Student: The target is a Cannabaceae late embryogenesis abundant protein with an LEA-2 subgroup domain.

Target sequence: MTLAAFSLLIFYLVLSHWGPRFGVISTLTKLNKLNLEKGNLLNVNITLVTNFTNPNKKAAVDFKHIVVELYFGQTIVATKNVEPGLSVAKGGTGSVEVDIVASKVQLFELEIQRLKNEMLKDKILFEVKGRFLGQSKLWRHHLRYSYRMHGQCTLTFKKPPLGVLVSTKCKTKIFKSFF

Starting minibinder: STSRFYYFEKGDRSLGLSVLENGDKAIARLFPYNEKYFSNPNAAALLRKLFKSGGFGSDDPFDFSDDDDLYYDLYDITAEEAIRRAKKYAERRQ

This is the structural model for those sequences.
Amino acid sequence: MTLAAFSLLIFYLVLSHWGPRFGVISTLTKLNKLNLEKGNLLNVNITLVTNFTNPNKKAAVDFKHIVVELYFGQTIVATKNVEPGLSVAKGGTGSVEVDIVASKVQLFELEIQRLKNEMLKDKILFEVKGRFLGQSKLWRHHLRYSYRMHGQCTLTFKKPPLGVLVSTKCKTKIFKSFF
Amino acid sequence: STSRFYYFEKGDRSLGLSVLENGDKAIARLFPYNEKYFSNPNAAALLRKLFKSGGFGSDDPFDFSDDDDLYYDLYDITAEEAIRRAKKYAERRQ
């Protein structure tokens, strides 16, 4: 019991420092369309290029059941399932292009004012969350270790037509693990 | 998928709930809505305290909120349950 608990703690600590990372490739990510229809309905089109980094030098990671969510302020704007997942080699990185399109998303009053101000400043702030299942196979032992992870990125765009991503800040947390 | 907003007001407290439905499941964000909450420098701490005391996301393994966030997100929940919790939370005595 105590040895097993100690082993799980060590496994968790290793995964926390050397676990998979969720990010965004800024040079490939673009805000294609952004407007307020009828003054309160958000239309948005983002080409989001995510990257998944596996810093583990001993095991590949399979990223499964990937869900990407787009937020503007406190409004959940869109969600996108990414299928199929991807496998990232030892110490490698993989990327996935996610096209996020939402139309006629109703914003509330504070968010309408925020969007207008952000467009005037040419600095539009979105939040992206990624949720996924990571699976690491312990080599040659057929032991599979699974964990749920959340990535969160804050993205700052120039407005269309330029639409370039000028700032990004991402973090990733392990949420739950099991065999 | 359907994006909806709900607004709850009791006394001087104003809470918003954004719900995005996708089939039988939804994701939800509960947040302070009016400027009174946004001008409070401890709004994030207050929001987390209220959520934990109200059972909204308390001991929830799907809670992924930062200490600095002015919101509380829930996943793998039905729209009806998210609304029920937010309403119950909005009606609680301070």

Tutor: Every effect described here reflects how a prediction rates the interface, so structures and outcomes alike are computed, not measured.

Student: What does the first trial, L20N/L70D, do to the binder?

Tutor: It is predicted to impair binding severely. Binder Leu20, on the second strand, lies against target Ile76, Ala78 and Thr79, while the backbone of binder Leu70 hydrogen-bonds to target Gln74. The variant has no reliable placement. Polar asparagine may suit that largely nonpolar patch poorly, but either mutation could be responsible.

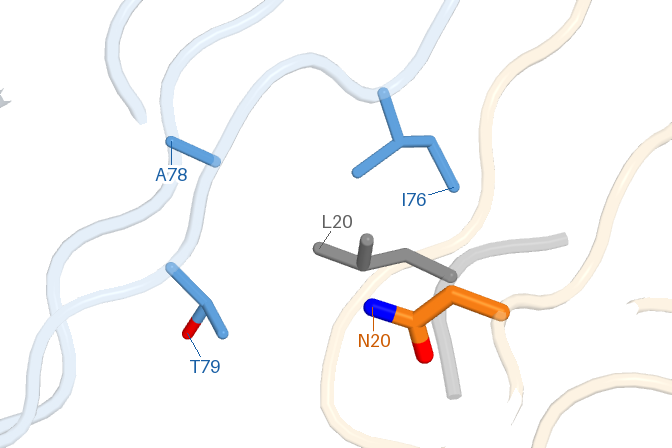
L20N laid onto the earlier pose, with the old side chain gray, the new one orange, and target Ile76, Ala78 and Thr79 blue. Dashes in these pictures mark polar contacts in a single prediction; only those that persist from model to model count as bonds in the text.

Student: And A28Y/D63V, again from the starting design?

Tutor: The modelled interface deteriorates. Binder Ala28, on the third strand, only grazes target Ile76, as the binder's loop residue Asp63 does target Phe175. The new pose is uncertain, and such faint contacts don't explain the loss.

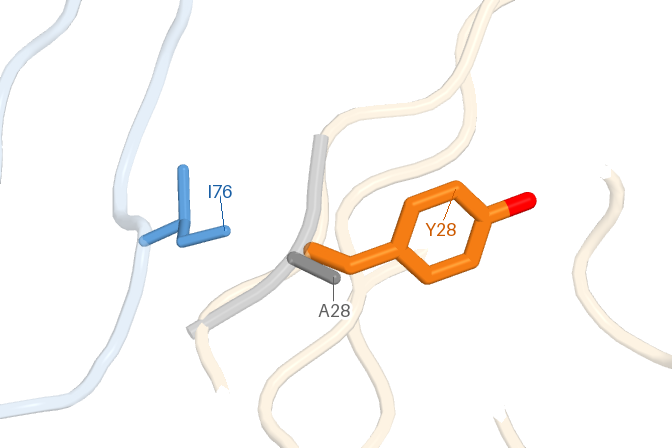
A28Y beside target Ile76.

Student: What about F64M/D66Q, both in a loop?

Tutor: The pair is predicted to be tolerated, with no real change, and isn't kept. Binder Met64 retains phenylalanine's contacts with target His150 and Lys173 and adds Gln152. Binder Gln66 gives up the salt bridge to target Lys171, but one forms between binder Asp67 and target Lys173, perhaps compensating.

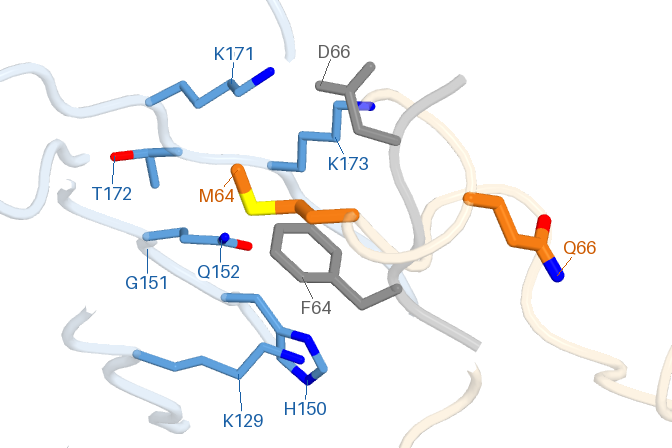
F64M/D66Q with target residues including His150, Gln152, Lys171 and Lys173.

Student: How does A28H/D69S fare?

Tutor: The modelled interaction gets much weaker. Binder Ala28 and Asp69 hardly reach target Ile76 and Gln152, respectively, and the variant cannot be placed with confidence. Both rings tried at position 28 accompany losses, so room there may be limited, though neither is tested alone.

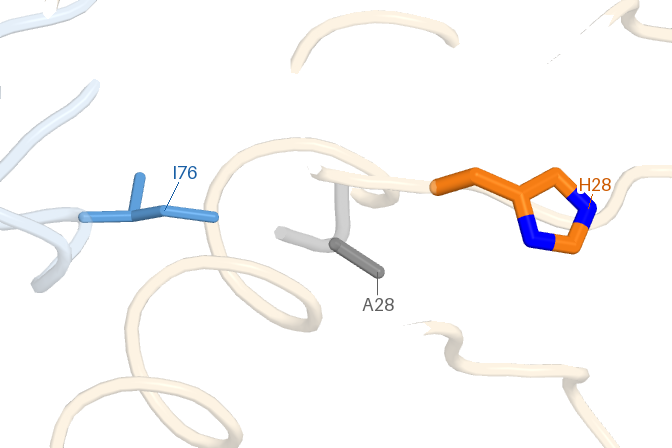
A28H laid onto the earlier pose, near target Ile76.

Student: What happens with F5N/D66Y?

Tutor: The modelled interface improves greatly, making this the best design so far. On the binder's first strand, Phe5 rests against target Phe108. Asn5 keeps that contact and hydrogen-bonds to target Thr75 and the Gln106 backbone. Binder Tyr66 loses the salt bridge to target Lys171 and has no consistent partner here. The amide's bonds plausibly help, but the pose shifts too, and the credit can't be divided.

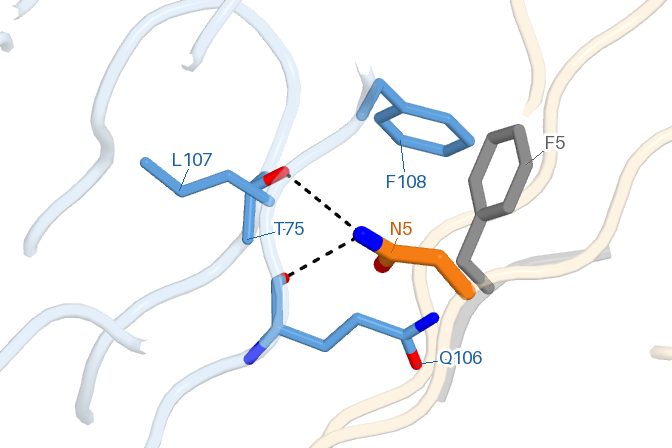
F5N among target Thr75, Gln106, Leu107 and Phe108.

Student: Building on that, what does L17W/F31V do?

Tutor: It is predicted to be highly damaging. Binder Phe31, on the third strand, sits against target Gln74 and Phe108, while binder Leu17 just brushes Phe108. No dependable pose emerges afterward. Valine may be too short to replace the ring, or tryptophan too bulky to fit.

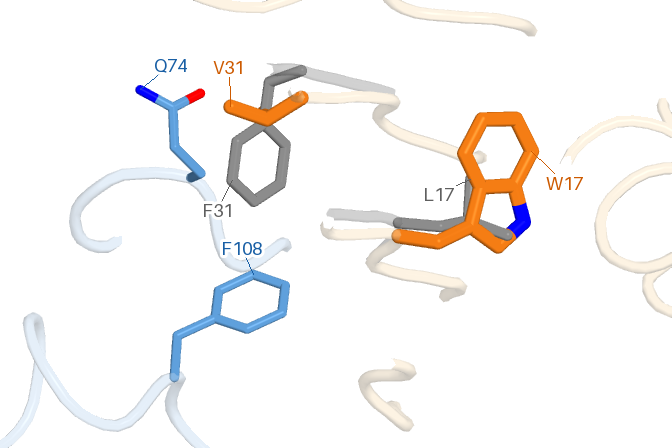
L17W/F31V with target Gln74 and Phe108.

Student: And L20I/F64D?

Tutor: This pair is predicted to improve binding and is carried forward. Binder Ile20 covers target Ile76, Ala78 and Thr79 as leucine does, and its branched shape may favor the strand. Binder Phe64 has no lasting contact by this stage, and Asp64 only skims target His150 and Phe175. The pose moves, bringing binder Ser18 against target Ile76, binder Asn22 against target Thr79, and binder Asp68 into a salt bridge with target Lys171. The benefit may therefore be indirect.

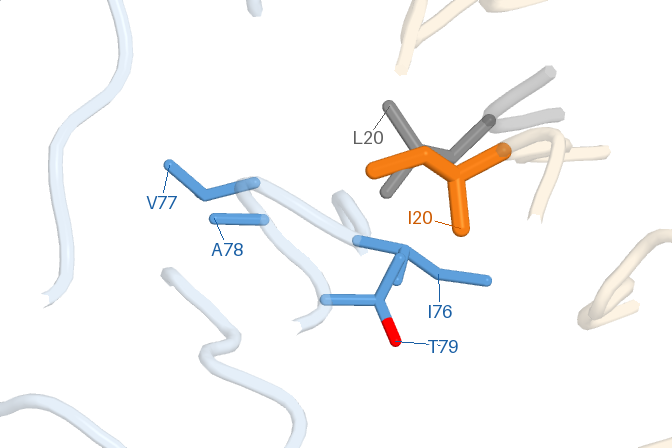
L20I alongside target Ile76, Val77, Ala78 and Thr79.

Student: What comes of L70V/D73G?

Tutor: The modelled interface deteriorates sharply. Binder position 70 scarcely meets target Gln74 with either side chain. On the binder's fourth strand, however, Gly73 removes aspartate's salt bridge to target Lys129. Losing that charge pair, and perhaps loosening the strand, seems the likelier cause.

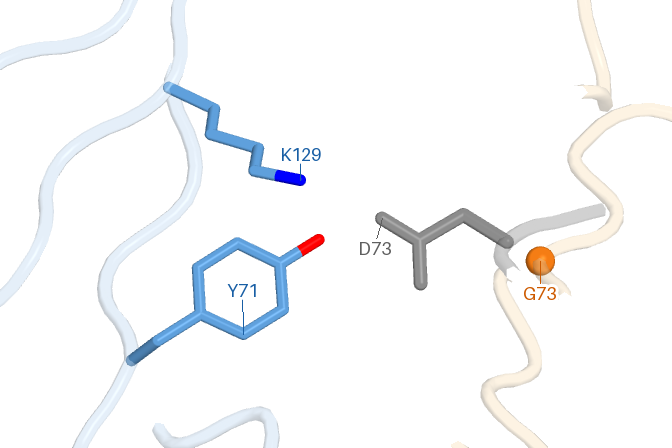
D73G near target Tyr71 and Lys129.

Student: How about S3N/F31M?

Tutor: The modelled interaction gets weaker. Binder Asn3 preserves serine's hydrogen bond to the target's Ile76 backbone, adds one to the Gln106 backbone, and touches Val105. Binder Met31 still meets target Gln74 and Phe108, though binder Ser18 stops nestling against target Ile76. Flexible methionine may replace a flat ring poorly, but the contacts give no clear answer.

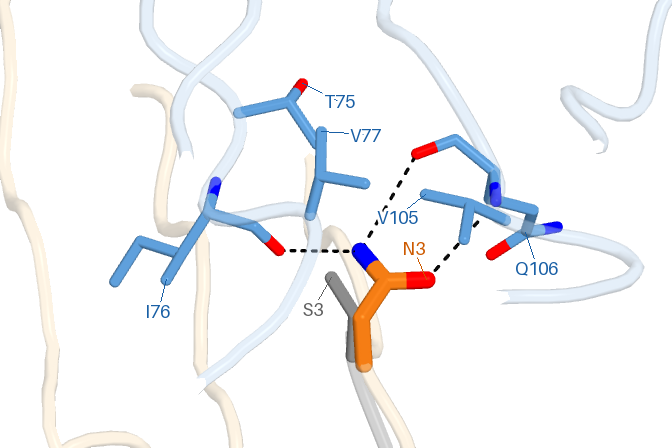
S3N with target residues including Ile76, Val105 and Gln106.

Student: What is the result of Y7E/D64W?

Tutor: It is predicted to be advantageous, and both mutations join the best design so far. Where binder Asp64 makes only glancing contact, Trp64 spreads over target Arg148, Met149, His150 and Phe175, a patch whose rings and long side chains plausibly suit a broad indole. Binder Glu7 reaches target Phe108, whereas Tyr7 has no stable partner, and the backbone of binder Asp63 gains a hydrogen bond to target Lys173. Either mutation may contribute.

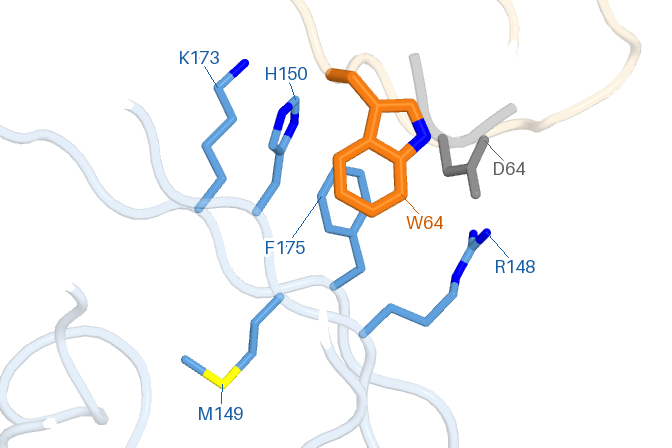
D64W, with the old binder laid onto the new pose, amid target Arg148, Met149, His150, Lys173 and Phe175.

Student: What if W64F/Y66D restores the starting residues at those positions?

Tutor: That is predicted to impair binding. Binder Phe64 holds target His150 and Phe175 but misses Arg148 and Met149. Binder Tyr66 by now hydrogen-bonds to the target's His150 backbone and lies along Gln152, Lys171 and Lys173, while Asp66 offers only a salt bridge to Lys171. The smaller side chains probably cover this surface less well.

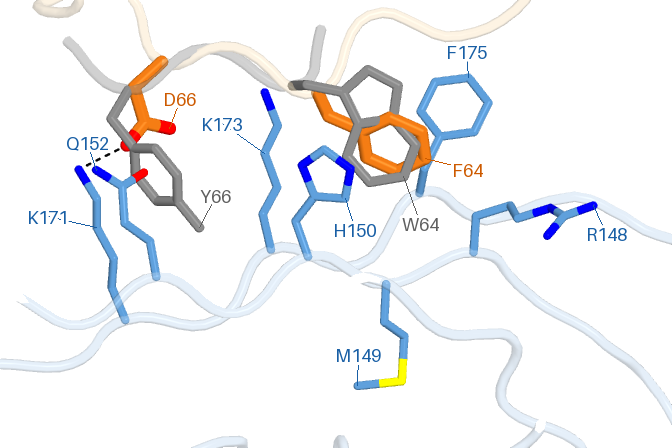
W64F/Y66D with target residues including Arg148, His150, Lys171 and Phe175.

Student: And R4K/Y66D, which leaves binder Trp64 in place?

Tutor: Again the modelled interface deteriorates. Neither residue at binder position 4 engages the target consistently, which points toward Y66D without proving it. Binder Asp66 pairs with target Lys171 and Lys173, yet tyrosine's contacts go, and binder Asp60 and Trp64 both let go of target Arg148. Matching charges apparently can't replace the ring here.

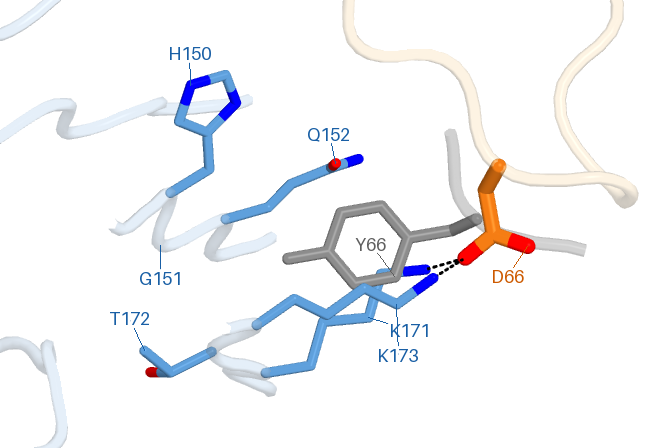
Y66D near target His150, Gln152, Lys171 and Lys173.

Student: What does I20H/N22Q do on the second strand?

Tutor: It is predicted to be damaging. Binder His20 keeps isoleucine's neighbors and adds hydrogen bonding to target Thr79. Binder Gln22 also bonds to Thr79, abandoning asparagine's bond to target Asn81. New hydrogen bonds may not repay the cost of taking polar groups out of water, consistent with the trial containing L20N.

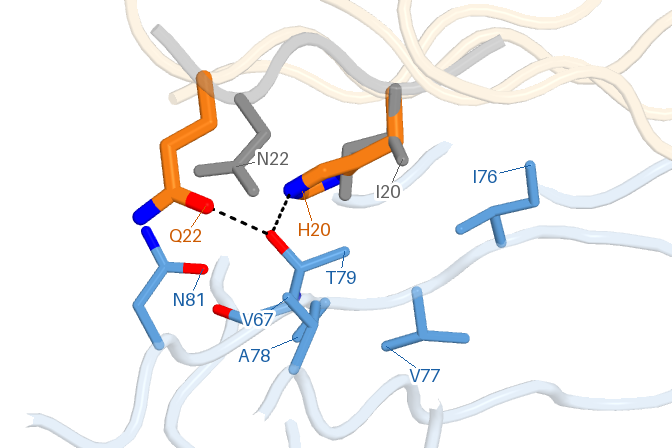
I20H/N22Q beside target Ile76, Ala78, Thr79 and Asn81.

Student: How does the loop respond to D59E/D63N?

Tutor: The modelled interaction weakens. Binder position 59 has no regular partner either way. Binder Asn63 loses the backbone hydrogen bond to target Lys173, as does binder Ser65, and binder Trp64 slips off target Arg148 and Met149. One of the aspartates may help shape the loop.

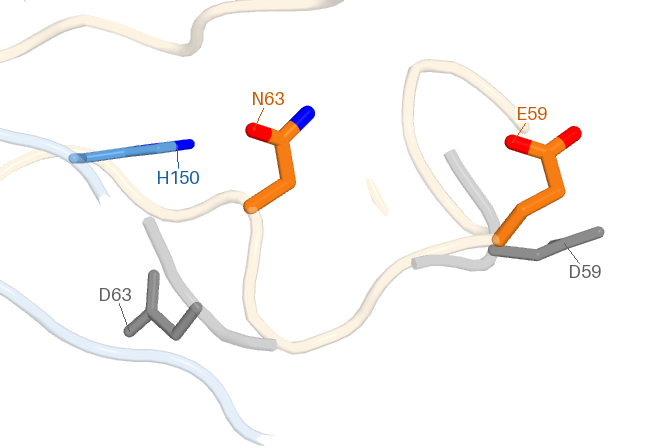
D59E/D63N near target His150, with the old binder laid onto the new pose.

Student: And N42K/F56L?

Tutor: Those mutations are predicted to impair binding. Neither original residue, in the binder's first helix and a loop respectively, holds onto the target, and Leu56 merely grazes target Phe175. Elsewhere, binder Tyr33 leaves target Leu110, and binder Asp60 loses its salt bridge to target Arg148. Direct contacts don't explain this result.

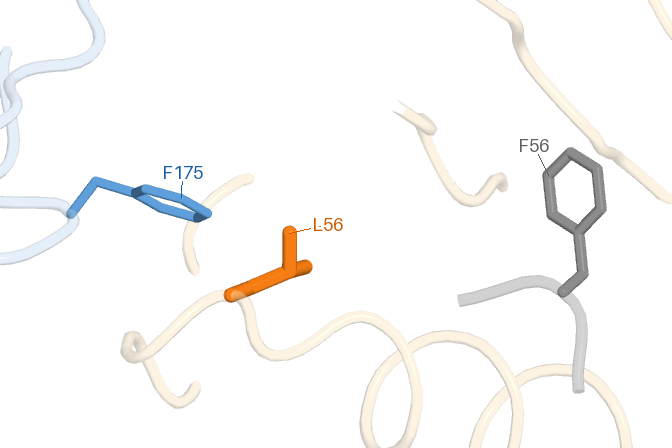
F56L near target Phe175, with the old binder laid onto the new pose.

Student: Which design is best overall?

Tutor: The one carrying F5N/Y7E/L20I/F64W/D66Y. Its interface is confidently modelled, and its predicted binding is far better than the starting design's.

Final sequence: STSRNYEFEKGDRSLGLSVIENGDKAIARLFPYNEKYFSNPNAAALLRKLFKSGGFGSDDPFDWSYDDDLYYDLYDITAEEAIRRAKKYAERRQ

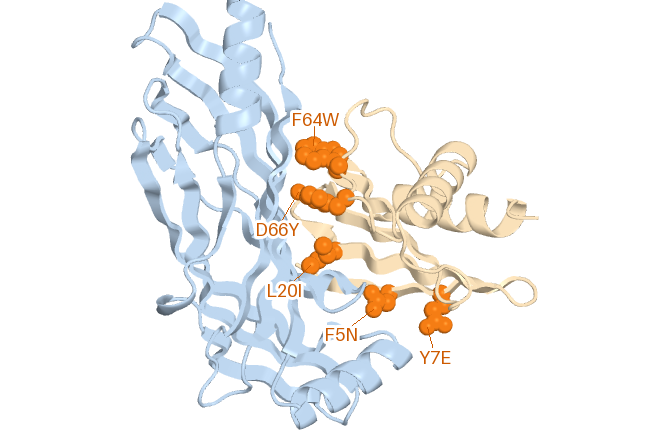
The whole final complex, with the target pale blue, the binder pale orange, and side chains that differ from the start as orange spheres.

Student: So what does this target want from a binder?

Tutor: Along the binder's strands, the predictions favor small hydrogen-bonding residues: Ser3 and Ser18 for the target's Ile76 backbone, Asn5 for target Thr75 and Gln106, and Asn22 for target Asn81. They also favor an aliphatic residue at position 20 against target Ile76, Ala78 and Thr79, an aromatic at 31 beside target Phe108, and an acid at 73 facing target Lys129.

In the binder's loop, they favor large aromatics, with Trp64 over target Arg148, His150 and Phe175, Tyr66 along target Lys171 and Lys173, and the nearby aspartates retained. They argue against rings at 28, polar residues at 20, glycine at 73 and trading Tyr66 for a salt bridge. Since the mutations come in pairs, each preference for a single position remains an inference.